Tuning a nanobody against ribosome-binding factor A

Ribosome-binding factor A is a bacterial protein that helps the small ribosomal subunit mature. The site in question combines a helical stretch near its N-terminus, rich in both charged and hydrophobic side chains, with neighbouring loops.

Target sequence: MPDEKRKRRIEELIQRELGRILLKHPKRGIFTKITLTSVSIAADLSVAKVFFSVFDEIKAEEAKKMLQEEAVFLRKSLAHDLNLRLTPRLNFIYDESIKRGQKLSELIDAAVASDERKRDT

Starting nanobody: QVQLQESGGGLVQAGGSLTLSCAVSGLTDAIEDVGWFRQAPGKEREFVAAINWDDGSTYYTDSVKGRFTISRDNAKNTVFLQMNSLKPEDTAVYYCAARLLLNIGKPSDEGIYNYWGQGTQVTVSS

Folding the sequences together gives this model.
């Protein structure tokens, strides 16, 4: 099993190379709106969780569906570009961290607005 | 893609020295190890030495320990095999090979090496 440093290097390599593959994809108009945010690989290297965000969060489920439909092609492209004997399966996951940060910002803004109303009275 | 190109082979007398070079290009940050293998006429290809691309750890087959030194020039992505005290038994085609981060196994296992050079001939005359 690879150590933690080697595992991180693998995750960064996959993220970079998949990003390049998405930009060259025949459907690249759709995929240019997708940003890969991180990769988490299983200890046995059998599956890679590929986290992504989209500019328009309303389209997150559509983007996930499109990525999953192309997952076999993307996996084969990765294997070909890196000349791999064994390639992890790709599982695309919408990155909720941007949404959670936006939610916290909204709660802070509401609290500030509430405090301002109390001061006016 | 990784590309490997060997150089430095030739004819040398027993007891002599040679330095082999392996120029490495392409996706060099994807490399875990670079190794040297050799194949004598009529024999299976065998492991000689390997160096870890990240921390510089080295591995040698027993028959070359103390005589061969593998090293890396960090600035030029070049791996060297310094071969001293050469014997006629060292006569072979020497191959440079690269193993990627995703391939798990022993550095001596040729099956985990993804990319191979064309080979360079080393001939040690008695």

Numbering runs straight along each chain, with no antibody scheme. Every structure here is computed, and every effect comes from comparing predicted interfaces rather than from measurement. Each step starts from the best design so far, and all changes are to the binder.

Q: The binder's Leu101, in CDR3, rests against the target's Arg9 and Ile10 and makes a backbone hydrogen bond to Arg6. Does L101V help or harm predicted binding?

A: It helps greatly, and we keep it. Valine holds the same contacts, so they don't explain the gain. Its compact, branched shape may simply sit better against the helix.

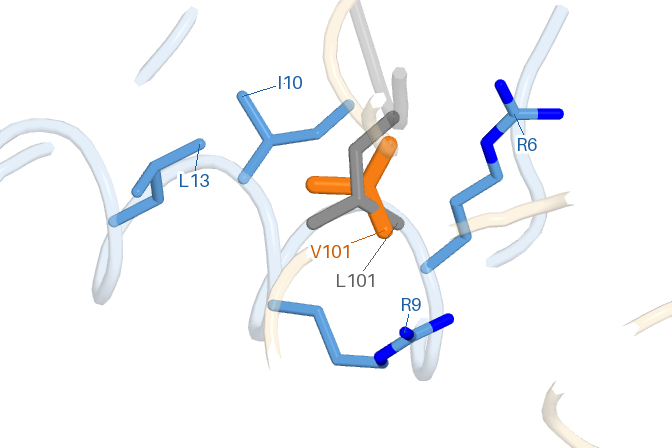
L101V beside the target's Arg6, Arg9, Ile10 and Leu13, with the old side chain gray, the new one orange and target residues blue. Dashes in these pictures mark polar contacts in a single prediction; the text counts only contacts that most of the models share.

Q: In CDR1, Asp29 forms a salt bridge with the target's Arg16 and a backbone bond to Arg9. In CDR3, Tyr115 bonds to the target's Leu82 backbone and touches Asn83. Would D29Y with Y115F make modelled binding worse or better?

A: Better, and both stay. Tyr29 lies across the target's Glu12, Leu13 and Arg16, while Phe115 leans on Leu82. Broader packing may outweigh the lost polar bonds, though neither change can be credited alone.

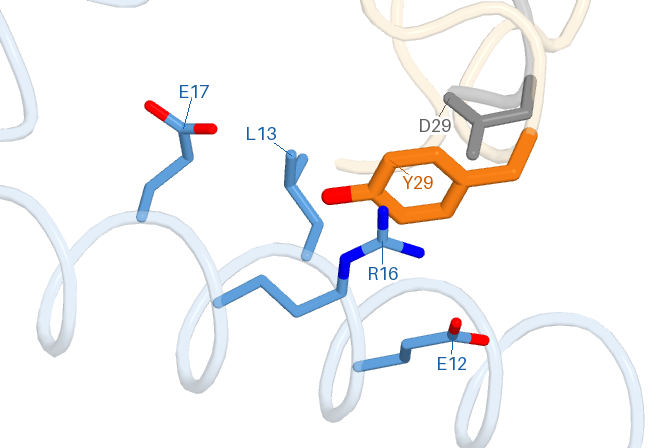
D29Y with the target's Glu12, Leu13, Arg16 and Glu17.

Q: The binder's Leu100 touches the target's Leu13 and Leu82. What does L100P do to predicted binding?

A: It becomes much weaker, and the binder can no longer be placed with confidence. Proline probably fails to span those two leucines, and may also distort CDR3.

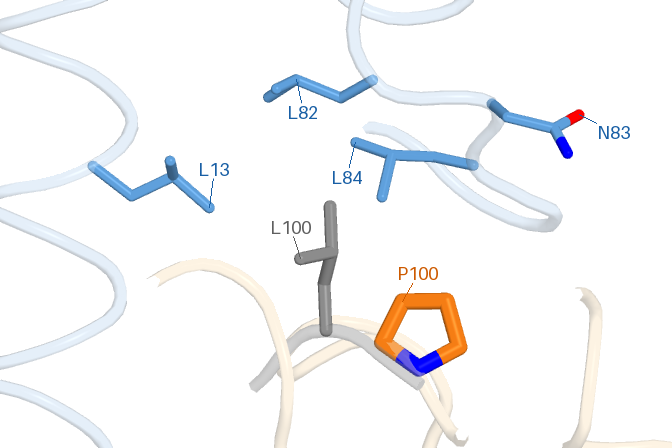
L100P near the target's Leu13, Leu82, Asn83 and Leu84.

Q: The binder's Asn114 hydrogen-bonds to the target's backbone at Leu82 and Asn83, and Phe115 rests on Leu82. Do N114V and F115I help or harm?

A: They harm predicted binding badly, leaving no reliable pose. Valine's side chain cannot hydrogen-bond and isoleucine has no ring, so either could be responsible.

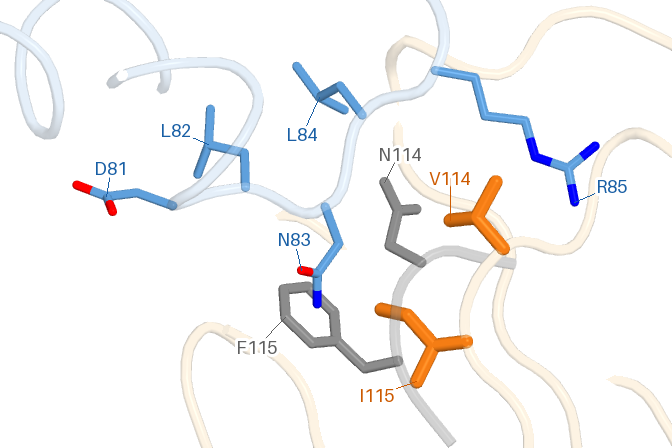
N114V and F115I along the target's Asp81 to Arg85.

Q: The binder's Glu32 forms salt bridges with the target's Arg6 and Arg9, and Leu102 contacts Leu84 and Pro88. Would E32L with L102F be worse or better?

A: Far worse, by prediction. Phe102 adds contacts with the target's Ile10 and Ile14, but Leu32 hardly reaches the arginines. Losing the charge pairing is a plausible cost, as is crowding by the ring.

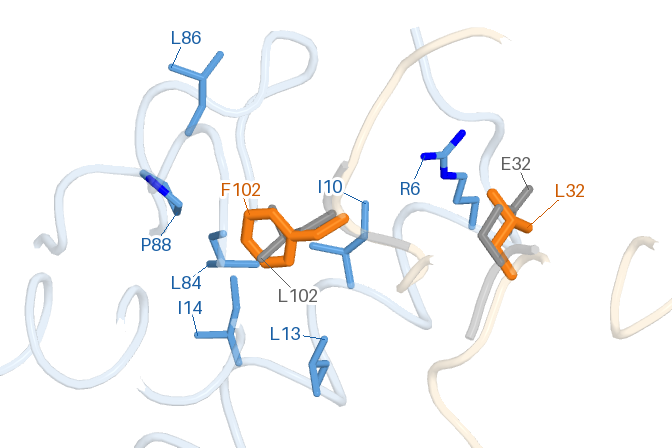
L102F and E32L with the target's Arg6, Ile10, Ile14, Leu84 and Pro88.

Q: The binder's Leu27 only grazes the target's Leu13, Glu17 and Leu82, while Leu102 sits on Leu84 and Pro88. What follows from L27Y with L102Y?

A: Predicted binding weakens sharply, and no dependable complex emerges. A polar-tipped ring may be a poor match for the greasy patch around position 102, but Tyr27 could share the blame.

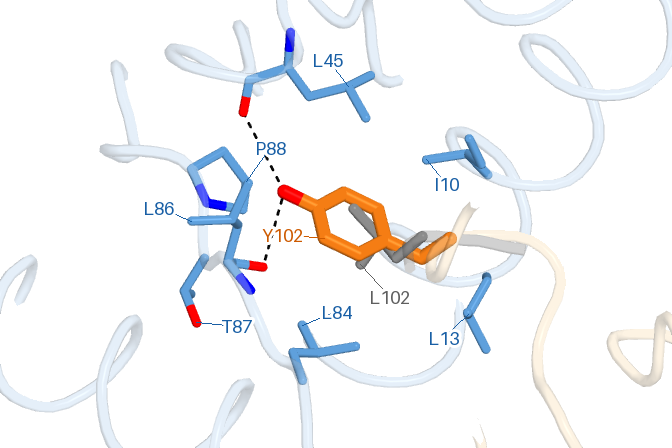
L102Y among the target's Ile10, Leu13, Leu84 and Pro88.

Q: The binder's Tyr29 covers the target's Glu12, Leu13 and Arg16, and Phe115 meets Leu82. Do Y29F and F115M help or harm?

A: They harm modelled binding. Both replacements keep that packing, and Phe29 adds a backbone bond to the target's Arg9, so the contacts offer no clear reason. The missing hydroxyl at 29 or ring at 115 may matter.

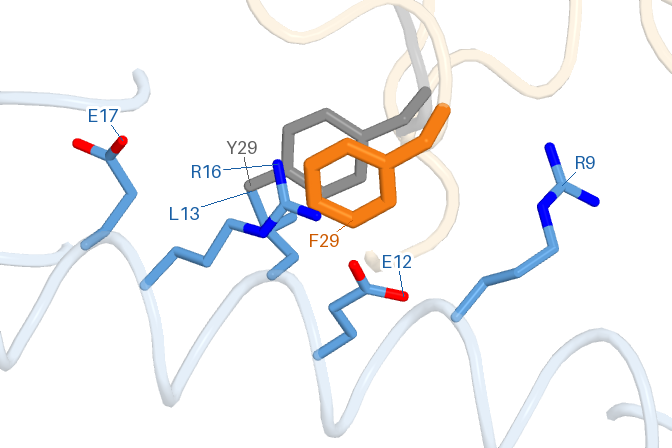
Y29F beside the target's Arg9, Glu12, Leu13, Arg16 and Glu17.

Q: The binder's Leu102 still touches the target's Leu84 and Pro88. Would L102I make predicted binding worse or better?

A: Better, and it carries forward. Isoleucine keeps both contacts and adds the target's Ile10 and Leu13. Branching closer to the backbone seems to let it join helix and loop without extra bulk.

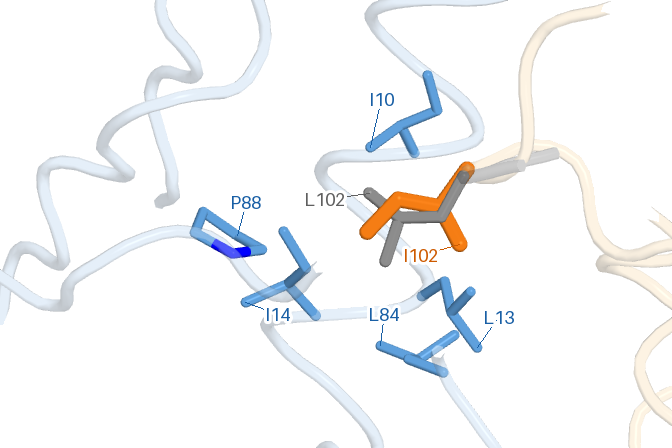
L102I among the target's Ile10, Leu13, Ile14, Leu84 and Pro88.

Q: The binder's Val101 sits against the target's Arg9 and Ile10, and Ile104 against Pro2 and Leu45. What consequence do V101I and I104P have?

A: Computed binding becomes much weaker. Ile101 keeps valine's contacts, but Pro104 leaves both partners, and the binder's Asn103 loses its backbone bond to the target's Arg6. That suggests proline disturbs the loop, though the larger residue at 101 may also cost something.

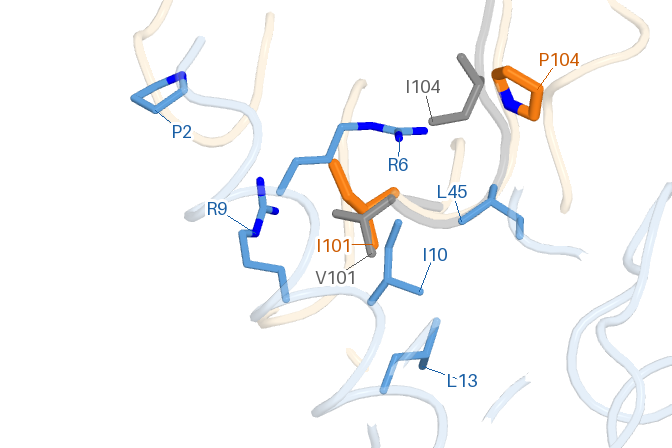
V101I and I104P with the target's Pro2, Arg6, Arg9, Ile10 and Leu45.

Q: The binder's Leu27 now touches the target's Glu17. Does L27V help or harm?

A: It harms predicted binding. Valine merely brushes the target's Leu13 and Glu17, and is probably too short for this edge of the site.

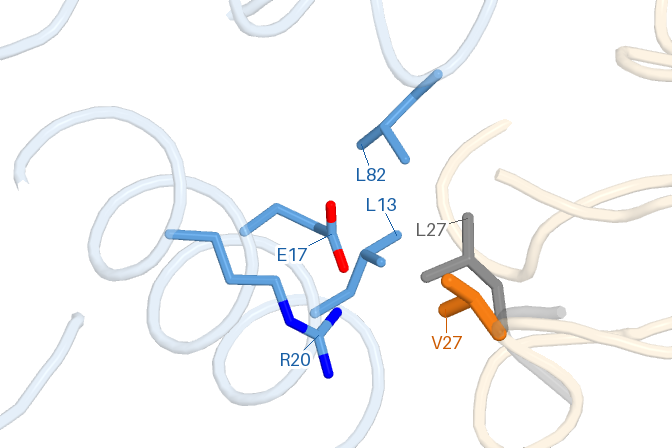
L27V near the target's Leu13, Glu17, Arg20 and Leu82.

Q: The binder's Tyr29 lies over the target's Glu12, Leu13 and Arg16, and Glu32 pairs with Arg6 and Arg9. Would Y29S with E32I be worse or better?

A: Worse, in the prediction. Ser29 offers only a backbone bond to Arg9, and Ile32 touches Arg6 without countering its charge. Either loss could account for the drop.

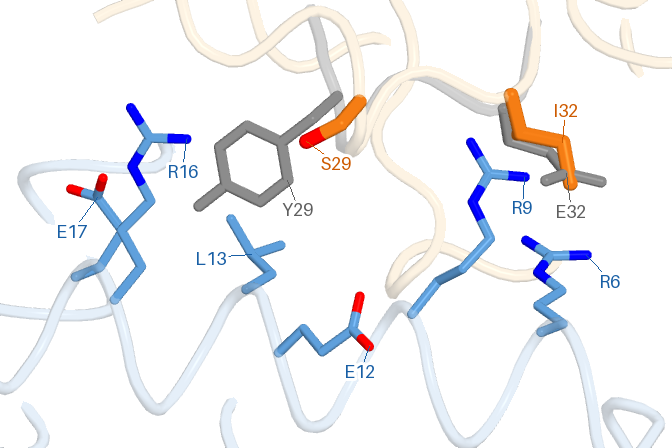
Y29S and E32I with the target's Arg6, Arg9, Glu12, Leu13 and Arg16.

Q: The binder's Val101 contacts the target's Arg9 and Ile10, with a backbone bond to Arg6. What does V101P do?

A: Predicted binding falls steeply. The backbone bond survives, but the Ile10 contact goes, and the binder's Tyr29 slips off the target's Glu12 and Arg16. Proline appears to shift how the whole binder sits.

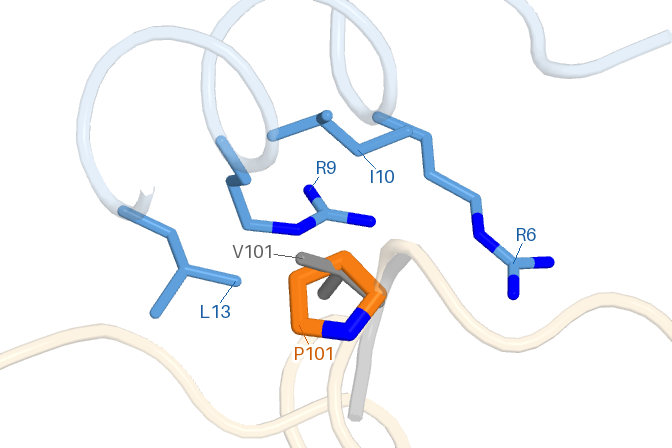
V101P beside the target's Arg6, Arg9, Ile10 and Leu13.

Q: The binder's Ile104 meets the target's Pro2 and Leu45, and Phe115 meets Leu82 and Asn83. Do I104Q and F115E help or harm?

A: They harm modelled binding severely. Gln104 keeps Leu45 and gains a backbone bond to the target's Arg85, but loses Pro2. Glu115 bonds to Asn83 but gives up Leu82. The new hydrogen bonds apparently cannot replace the hydrophobic packing.

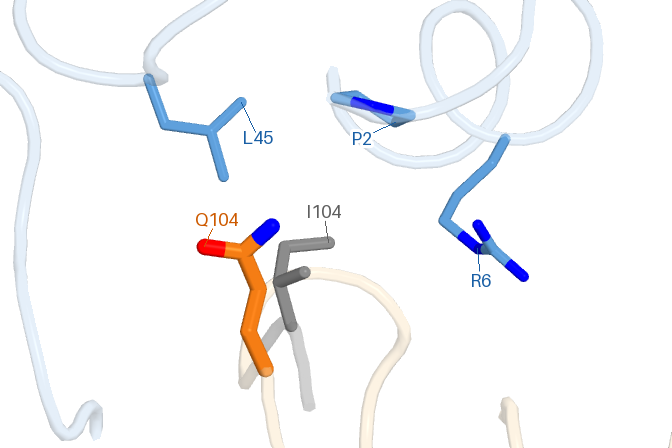
I104Q near the target's Pro2, Arg6 and Leu45.

Q: The side chain of the binder's Asn114 bonds to the target's backbone at Leu82 and Asn83. Would N114D be worse or better?

A: Far worse for predicted binding. Only the bond from its own backbone to Asn83 remains. Aspartate has nearly the same shape but cannot donate a hydrogen bond, which backbone carbonyls would need.

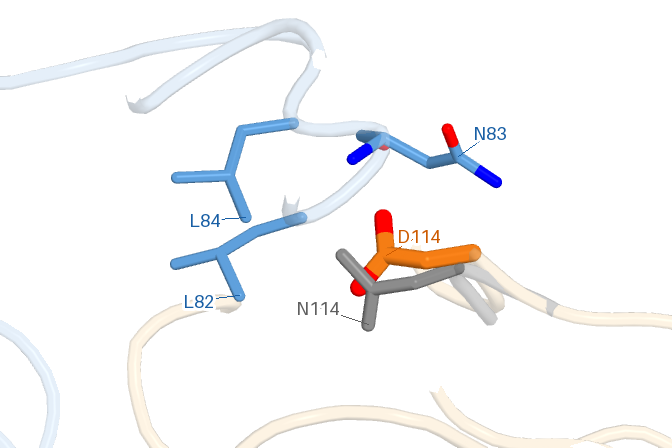
N114D beside the target's Leu82, Asn83 and Leu84.

Q: The binder's Tyr29 rests on the target's Glu12, Leu13 and Arg16, and Asp54, in CDR2, forms a salt bridge with Lys5. What follows from Y29K with D54S?

A: Expected binding becomes weaker. Lys29 makes just a backbone bond to the target's Arg9, and Ser54 finds no lasting partner. Lost packing and a more positive binder facing a basic helix may both contribute.

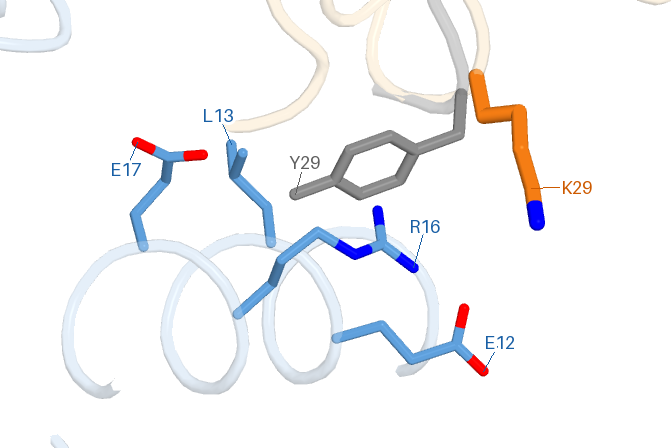
Y29K with the target's Glu12, Leu13, Arg16 and Glu17.

Q: The binder's Ile31 makes a backbone bond to the target's Arg9, and Asn114 bonds to the backbone of Leu82 and Asn83. Do I31W and N114R help or harm?

A: They help predicted binding, and both are kept. Trp31 shows only the same backbone bond. Arg114 still bonds to Asn83 and now packs against it and the target's Arg85, despite the like charge. The binder's Tyr29 also gains a hydrogen bond to the target's Glu17. Arginine's reach and donor groups may suit this loop, but the two changes can't be separated.

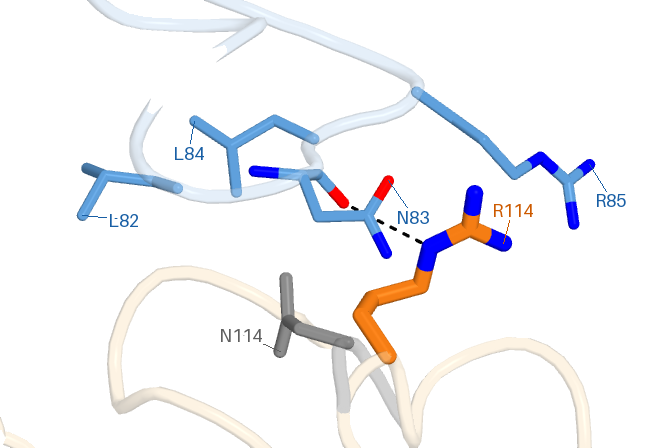
N114R along the target's Leu82, Asn83, Leu84 and Arg85.

Q: The binder's Phe115 lies against the target's Leu82 and Asn83. Would F115L be worse or better?

A: Much worse, as modelled. Leucine holds no consistent contact with the target, suggesting that the ring's size and flat face matter beyond being hydrophobic.

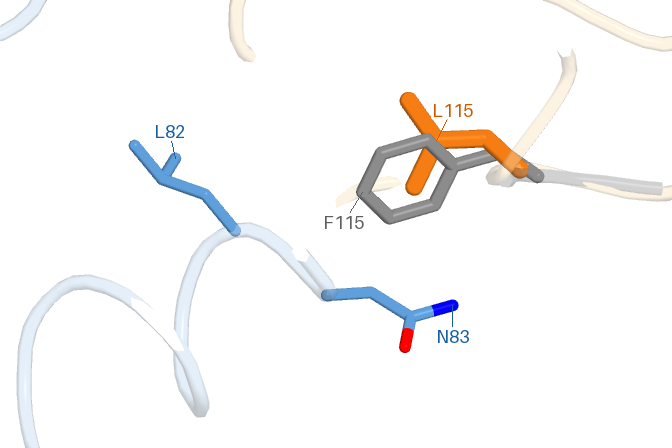
F115L near the target's Leu82 and Asn83.

The best design overall combines L101V, D29Y, Y115F, L102I, I31W and N114R. It is predicted to bind far better than the starting nanobody, with a confidently modelled interface.

Final sequence: QVQLQESGGGLVQAGGSLTLSCAVSGLTYAWEDVGWFRQAPGKEREFVAAINWDDGSTYYTDSVKGRFTISRDNAKNTVFLQMNSLKPEDTAVYYCAARLVINIGKPSDEGIYRFWGQGTQVTVSS

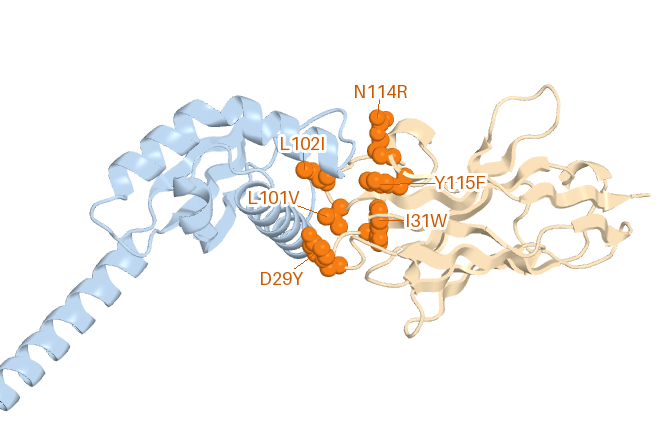
The final complex, with the target pale blue, the binder pale orange and side chains that differ from the start as orange spheres.

So what does this target want? The predictions favor closely fitted aliphatic side chains in the binder's CDR3: Leu100 across the target's Leu13 and Leu82, Val101 against Arg9 and Ile10, Ile102 between the helix and Leu84 and Pro88, and Ile104 on Pro2 and Leu45. Along the target's Leu82 to Arg85, they favor a hydrogen-bond donor at binder position 114 and phenylalanine at 115.

In CDR1, they favor leucine's reach at 27 and tyrosine at 29, lying on the helix. The best design also keeps acidic Glu32 and Asp54 facing the target's Arg6, Arg9 and Lys5. The evidence for positions 29, 32, 54 and 104 comes only from paired changes, as does that for Trp31.

The clearest things to avoid, by prediction, are proline at 100 or 101, valine at 27, aspartate at 114 and leucine at 115. Rings at 102 and the removal of either acid also look unpromising, though those changes never appear alone.